# Nanobody substitutions against ribosomal protein bL21

The target was large ribosomal subunit protein bL21 from Bacteria candidate phyla.

Target sequence: MSKYAIIETGGKQYRVEEGQPVITERLPDSQAGSKVAFDRVLVIGAEGKTKIGQPYVKGAKVSGTVAAEFKGEKIKVFKYKRKTRQARRRGHRQIYTKTLIQEIRG

Starting nanobody, numbered sequentially along its chain: QVQLVESGGGLVQPGGSLRLSCAASGFTYSDPIMIWVRQAPGKGPEWIAYIVLTVPYFRDDSTKGRFTISRDNAKNTLYLQMTSLKPEDTALYYCARPGDPYSTHLYRGPGTQVTVSS

Structure prediction before any mutation:
């Protein structure tokens, strides 16, 4: 029933809905209160109708307001081995951005 | 246990004003997000305004000119001041907010009814 979108940012995909928060990997140059826009919209769905991009839905845009940046849980050793030396020196925590989705346009 | 309780709704004539309150309790995490949502009879829920820290945002310019959202962090209370009310503003109004920093889940209250009718 609710309108939703699948967006792509930082090489990952996220399902978003208007009026709901989304947690992504860190968005550059953003802080609490920053307005953000996601132009890479793969899918828009509403009431049984689905627009599927090739790869992106033309003219689609998802907007929101950044609520916070935060660090995730410390990464377990076995997941960390792929980038061992550099990540170990940096404290081993991924930075995330929580964004409140305002509008799915398309 | 967490709880959100809305109040301040009621019956009001077109052109009137109401101030809604949403009292939060039991949350051990202070989240910068708080949201007002309304649901009109026979329709789905619609967010209308939210606040991130102290910065408000409104879904439509028409409500932006008539409604004001604010929060009092000392009282853990969110407010919605509504003026110039119209019959189309008739709805159940409720607030929503996250309960923890790592989740997108929103808690909501039972809502307070606003009815605008002559």
């Amino acid at each position: 029933m609710s309108k939703y979108a699948i967006i792509e940012t930082g090489g990952k995909q996220y399902r978003v809905e208007e009026g709901q928060p989304v947690i992504t990997e860190r968005l550059p140059d953003s802080q609490a209160g920053s307005k953000v826009a996601f132009d890479r919209v793969l899918v828009i769905g509403a009431e049984g109708k689905t627009k599927i991009g090739q790869p992106y839905v033309k003219g689609a845009k998802v907007s929101g307001t950044v609520a916070a940046e935060f660090k995730g849980e410390k990464i377990k050793v076995f997941k960390y081995k792929r980038k061992t030396r550099q990540a170990r020196r940096r404290g081993h925590r991924q930075i995330y951005t929580k964004t409140l989705i305002q509008e799915i346009r398309g | 246990q967490v709880q959100l309780v809305e109040s301040g709704g009621g019956l009001v004539q077109p052109g009137g004003s109401l101030r809604l309150s949403c009292a939060a309790s039991g949350f051990t995490y202070s989240d910068p997000i708080m949201i007002w949502v309304r649901q009109a009879p026979g329709k789905g829920p619609e967010w209308i305004a939210y606040i991130v820290l102290t910065v408000p945002y409104f879904r439509d310019d028409s409500t932006k000119g008539r409604f004001t959202i604010s929060r009092d962090n000392a009282k853990n209370t969110l407010y919605l001041q509504m003026t110039s009310l119209k019959p189309e503003d008739t709805a159940l109004y409720y607030c929503a907010r996250p309960g923890d920093p790592y989740s997108t889940h929103l808690y909501r209250g039972p809502g307070t009814q606003v009815t605008v009718s002559s």

All structures and binding effects here are computed predictions that only experiments could confirm.

## The CDR3 contact with the target's Pro21–Ile23 strand

Round 1 made Thr104→Ile in the binder's CDR3, and computed binding went down. The threonine had rested against Pro21, Val22 and Ile23 on a target strand. Isoleucine might seem suited to these nonpolar neighbours, but the variant had no reliable pose, so extra bulk or the missing hydroxyl could only be suspected. The starting design remained the parent, the best design so far.

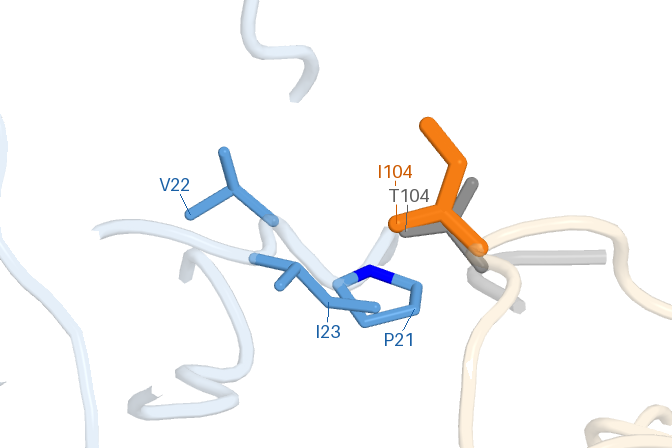
Thr104→Ile beside target Pro21, Val22 and Ile23, with the old side chain gray, the new one orange and target residues blue. Only one of the repeated predictions is pictured each time, with dashes for its possible hydrogen bonds; the text follows the consensus of the predictions, so the two can differ.

## The CDRs along the target's strands

Round 2 combined Ile35→Met/Tyr57→Leu and came out behind in the prediction. In the parent, Ile35 of CDR1 had made a hydrophobic contact with target Leu100, while Tyr57 of CDR2 only grazed target Lys35 and Gln102. A flexible methionine may have fitted the target leucine less snugly, but the variant's placement was uncertain and neither substitution could be blamed alone.

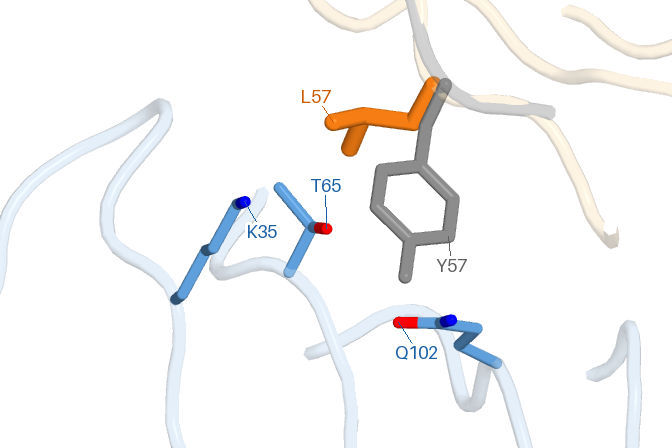
Tyr57→Leu laid onto the parent's pose, near target Lys35, Thr65 and Gln102.

In round 3, Pro32→Leu in CDR1 was predicted to diminish binding. The proline had sat against target Ala67, and no dependable contacts emerged for the leucine. Proline is compact and restricts the backbone, so a larger, freer residue may have disturbed the shape of the loop.

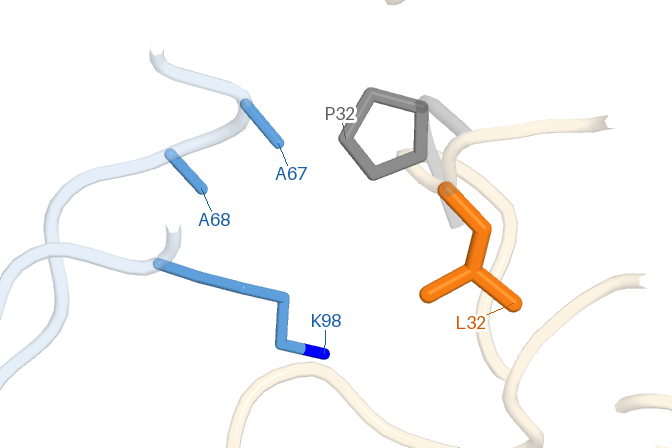
Pro32→Leu laid onto the parent's pose, near target Ala67, Ala68 and Lys98.

Round 4 tried Thr104→Met in CDR3, a predicted loss. The threonine's fit against target Pro21, Val22 and Ile23 gave way to a poorly defined complex. With both a branched and an unbranched hydrophobic replacement falling behind, the site appeared to prefer a small side chain, a hydroxyl, or both.

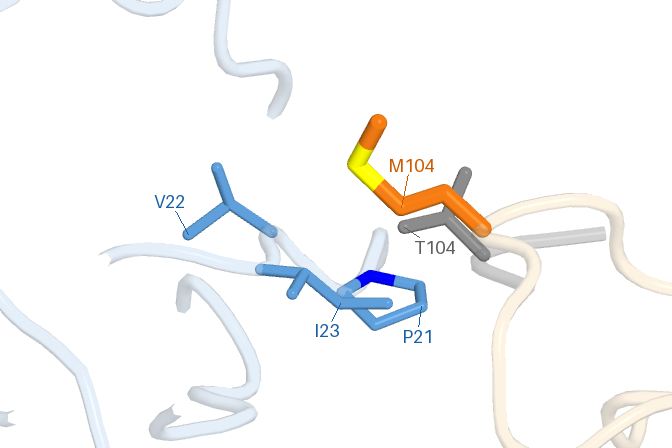
Thr104→Met beside target Pro21, Val22 and Ile23.

## CDR2 near target Thr65 and Gln102

Round 5 paired Tyr50→Arg/Tyr57→Leu in CDR2, and computed binding went down sharply. Binder Tyr50 had done two jobs, hydrogen bonding to target Thr65 and lying against both that residue and target Leu100. Binder Tyr57 had merely brushed target Lys35 and Gln102. Position 50 thus had more to lose, but the variant could not be placed with confidence, and this round alone did not separate the two effects.

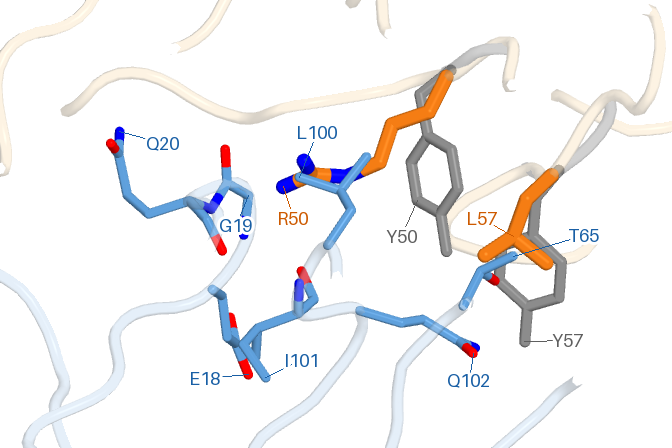
Tyr50→Arg/Tyr57→Leu laid onto the parent's pose, with target residues including Glu18, Thr65, Leu100 and Gln102.

Round 6 made Tyr50→Arg alone, which was predicted to be damaging, though less so than the pair. No trustworthy pose replaced the tyrosine's contacts with target Thr65 and Leu100. Arginine can donate hydrogen bonds, but its flexible, charged side chain was probably a poor stand-in for a ring on this partly hydrophobic surface. The comparison also suggested that Tyr57→Leu had deepened the previous loss.

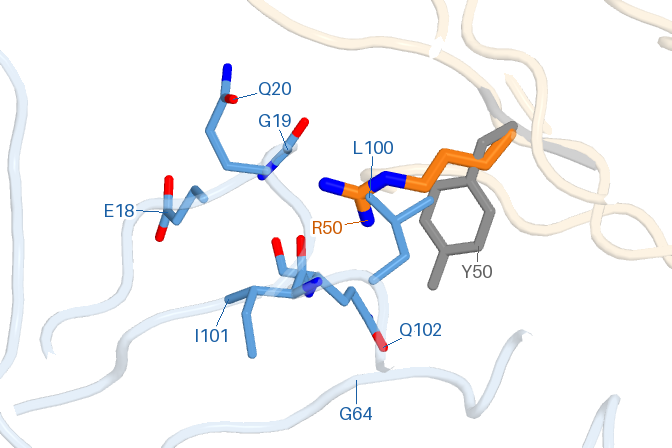
Tyr50→Arg laid onto the parent's pose, with target residues including Glu18, Leu100 and Gln102.

In round 7, Tyr57→Lys gave a predicted gain. Where the tyrosine had only skimmed target Lys35 and Gln102, the lysine settled against Gln102. Other CDR2 contacts appeared too: binder Val52 reached target Leu100, and binder Val55 met target Gly33. Exchanging a broad ring for a long, slender side chain may have let the loop sit closer. This variant became the parent.

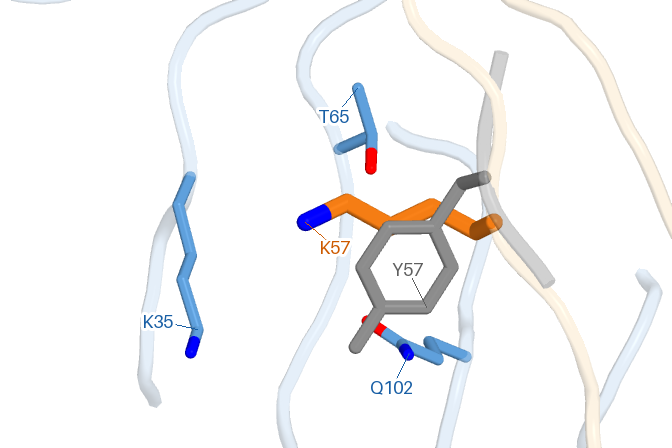
Tyr57→Lys beside target Lys35, Thr65 and Gln102.

## CDR1 and CDR3 around target Ala67 and Lys98

Round 8 introduced Ile33→Asn/Pro98→Asn, a large predicted loss. In the parent, Ile33 of CDR1 had nestled among target Pro21, Ala67, Lys98 and Leu100, whereas Pro98 of CDR3 scarcely reached target Lys98. Putting a polar amide into the isoleucine's largely nonpolar surroundings was a plausible cause. However, the variant's binding geometry was unresolved, and removing the proline could also have mattered.

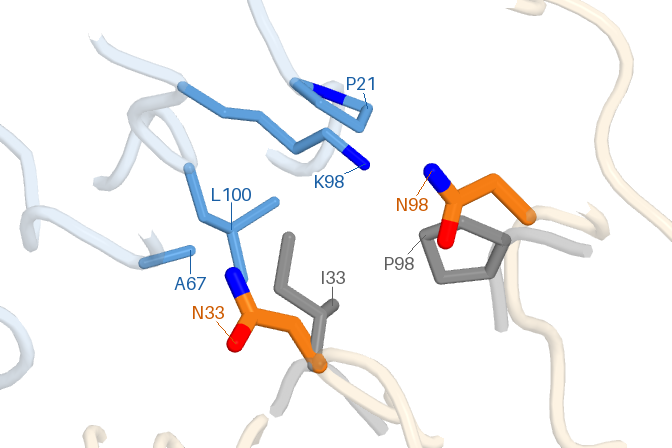
Ile33→Asn/Pro98→Asn laid onto the parent's pose, near target Pro21, Ala67, Lys98 and Leu100.

With Pro32→Ile in CDR1, round 9 came out far behind in the prediction. The proline had still been touching target Ala67, while the isoleucine variant found no convincing orientation. As with leucine, a larger hydrophobic side chain did not help, suggesting that proline's value lay in its compactness or its hold on the backbone.

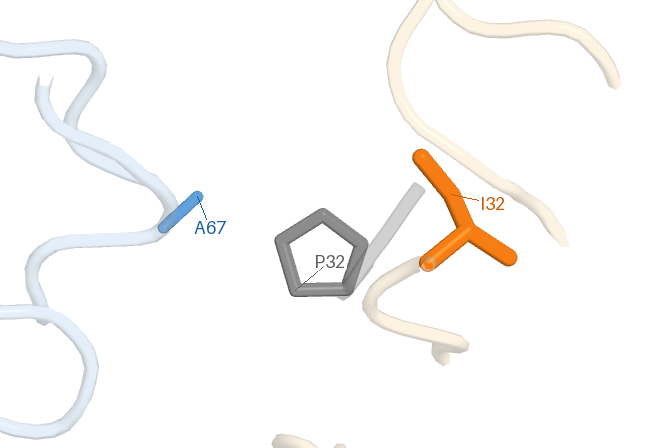
Pro32→Ile beside target Ala67.

Round 10 made Thr54→Ser/Pro98→Glu and was predicted to boost binding. Position 54 in CDR2 had no lasting target contact before or after. In CDR3, the proline's faint touch became a salt bridge between binder Glu98 and target Lys98. That charge pairing was the likelier source of the gain, although neither substitution was tested alone.

The gain came despite several apparent costs. Binder Asp31 lost its own salt bridge to target Lys98, binder Pro32 left target Ala67, and binder Tyr50 stopped leaning on target Thr65 while keeping its hydrogen bond. Binder Lys57 also now lay near the like charge of target Lys35. Both substitutions joined Lys57 in the new parent.

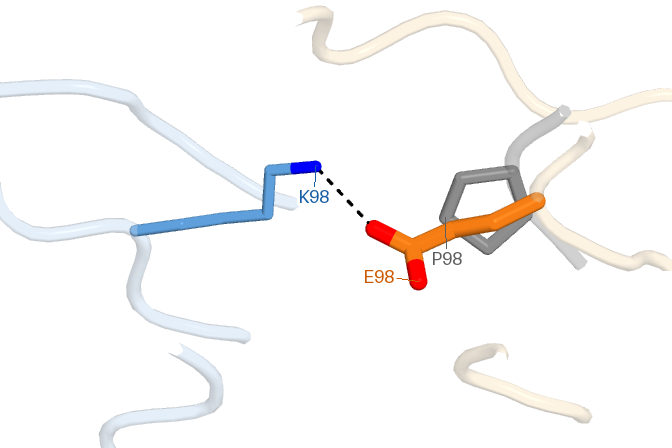
Pro98→Glu beside target Lys98.

## Aromatic and charged contacts in CDR2 and CDR3

In round 11, Tyr50→Trp/Thr104→Tyr was predicted to be severely damaging. Binder Tyr50 had hydrogen bonded to target Thr65 and touched Leu100, while binder Thr104 lay along target Pro21, Val22 and Ile23. Both replacements were bulkier, and tryptophan lacks tyrosine's hydroxyl. Crowding was a reasonable inference, consistent with the earlier losses at position 104, but no clear pose showed which site suffered.

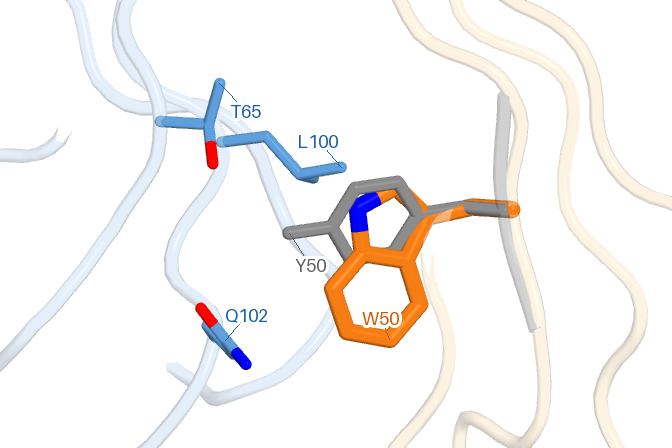
Tyr50→Trp laid onto the parent's pose, near target Thr65, Leu100 and Gln102.

Round 12 tested Glu98→Tyr in CDR3, and computed binding went down steeply. The glutamate had paired with target Lys98, and a neutral aromatic side chain cannot form that salt bridge. The variant's contacts were too uncertain to read. The result supported a role for negative charge here, though tyrosine's bulk may have contributed.

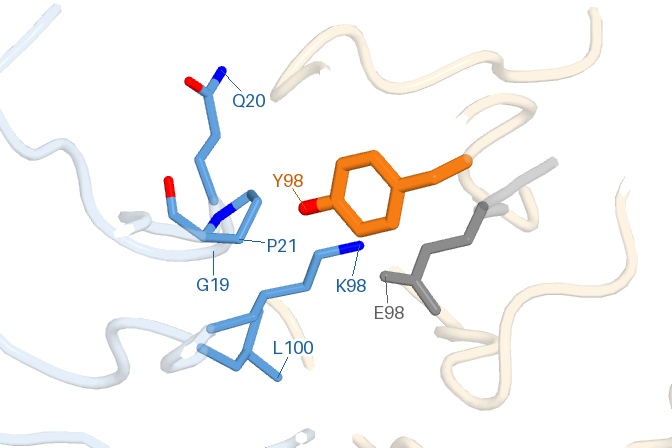
Glu98→Tyr with target residues including Pro21, Lys98 and Leu100.

Round 13 combined Arg59→Leu/Tyr102→Phe, giving a large predicted loss. Arg59 of CDR2 had formed a salt bridge with target Glu18, and Tyr102 of CDR3 had lain against target Phe70. Leucine removed the charge, while phenylalanine kept the ring and dropped only the hydroxyl. The first was the more drastic chemical change, but the complex was ill defined and the loss could not be apportioned.

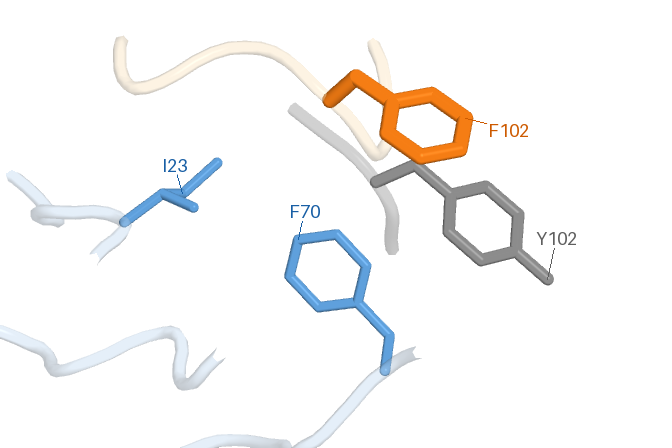
Tyr102→Phe beside target Ile23 and Phe70.

In round 14, Arg59→Asn on its own was predicted to diminish binding greatly. The salt bridge to target Glu18 disappeared, leaving the short, neutral asparagine in glancing contact with target Gln102. The binder's framework residue Trp47 also lost both its packing against Gln102 and its hydrogen bond to that residue's backbone. Added packing of binder Ile33 against target Pro21, and of binder Glu98 against target Lys98, did not compensate. The arginine therefore seemed both to pair a charge and to help keep the neighbouring framework seated.

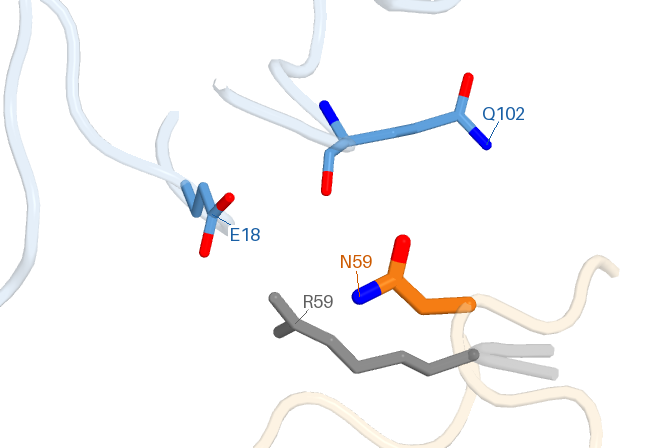
Arg59→Asn beside target Glu18 and Gln102.

Round 15 made Tyr102→Leu in CDR3, which came out far behind in the prediction. Leucine still met target Phe70, as tyrosine had, so the contacts did not explain the size of the loss. Tyrosine's flat ring, its hydroxyl or both may have mattered. The earlier phenylalanine variant could not settle this, because it had also lacked binder Arg59.

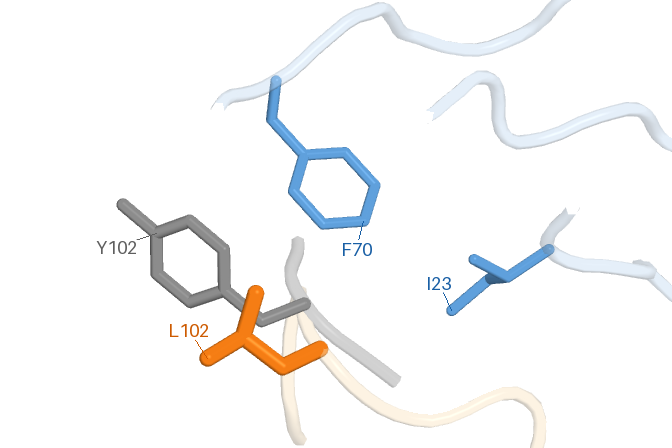
Tyr102→Leu beside target Ile23 and Phe70.

## The CDR2 tip near target Ala32 and Gly33

In round 16, Pro56→Ile was predicted to be advantageous. Neither residue made a persistent contact with the target, but other parts of CDR2 gained some. Binder Tyr50 recovered its packing against target Thr65, and binder Val55 touched Thr65 and regained target Gly33, a contact that had lapsed since round 7. The effect was probably indirect, with release of the proline's backbone constraint letting the loop fit better. The substitution was carried into the parent.

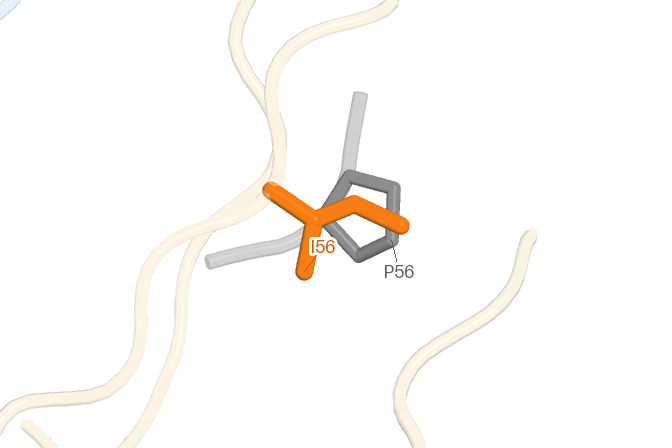
Pro56→Ile, with no target residue near enough to be drawn.

Round 17 tried Leu53→Phe, which was predicted to be tolerated, leaving computed binding about the same. The leucine had touched target Ala32, and the phenylalanine covered both Ala32 and Gly33. Such small target residues may have offered too little surface to reward a larger side chain. The parent kept Leu53.

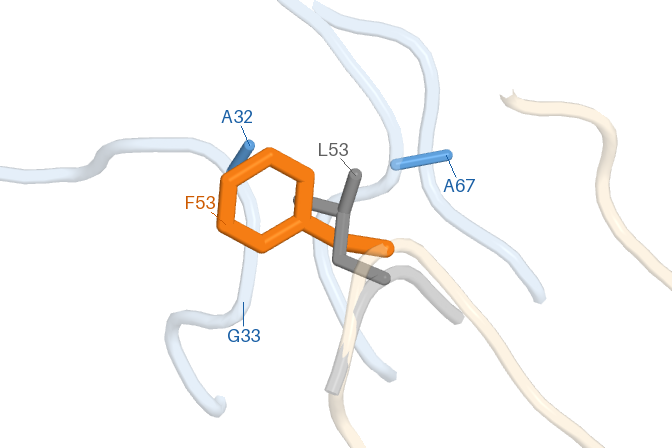
Leu53→Phe beside target Ala32, Gly33 and Ala67.

## The whole interface

The best design was the one made in round 16, carrying Thr54→Ser/Pro56→Ile/Tyr57→Lys/Pro98→Glu. It came out far ahead of the starting nanobody in the prediction, and its interface was modelled with moderate confidence.

Final sequence: QVQLVESGGGLVQPGGSLRLSCAASGFTYSDPIMIWVRQAPGKGPEWIAYIVLSVIKFRDDSTKGRFTISRDNAKNTLYLQMTSLKPEDTALYYCAREGDPYSTHLYRGPGTQVTVSS

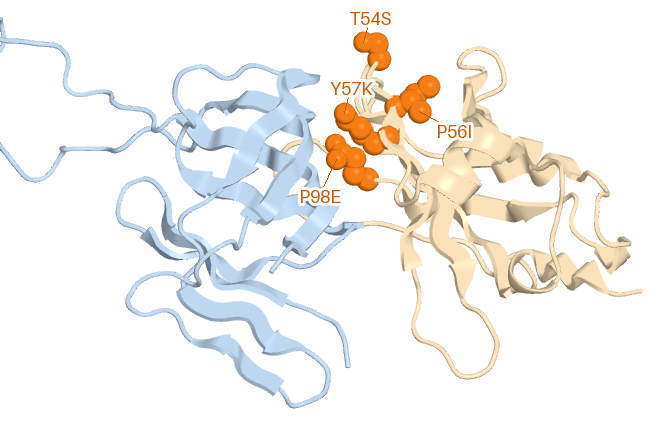
The final complex, with the target pale blue, the binder pale orange and the side chains that differ from the start as orange spheres.

The predictions favored a binder that covered the target's strands with well-fitted nonpolar side chains. Binder Ile33, Ile35 and Val52 gathered around target Leu100, with Ile33 and Val52 also reaching target Ala67. Binder Tyr50 added a ring and a hydrogen bond to target Thr65, and framework Trp47 lay against target Glu18, Gly19 and Gln102. In CDR3, tyrosine was preferred at position 102 against target Phe70, and a small threonine at 104 against target Pro21 to Ile23.

Around this packing, the predictions favored complementary charges: binder Arg59 for target Glu18, and binder Glu98 for target Lys98, which also took part in backbone hydrogen bonds with binder Asp100, Pro101 and Ser103. CDR2 fared better with a slender lysine at 57 and with isoleucine replacing proline at 56, while position 53 accepted leucine or phenylalanine.

The binder changes to avoid, on these predictions, were larger side chains at 104, leucine or isoleucine in place of Pro32, arginine at 50, leucine at 102, and neutral replacements for Arg59 or Glu98. Asparagine at 33, methionine at 35, tryptophan at 50, leucine at 57 and phenylalanine at 102 were also suspect, though each was seen only alongside another substitution.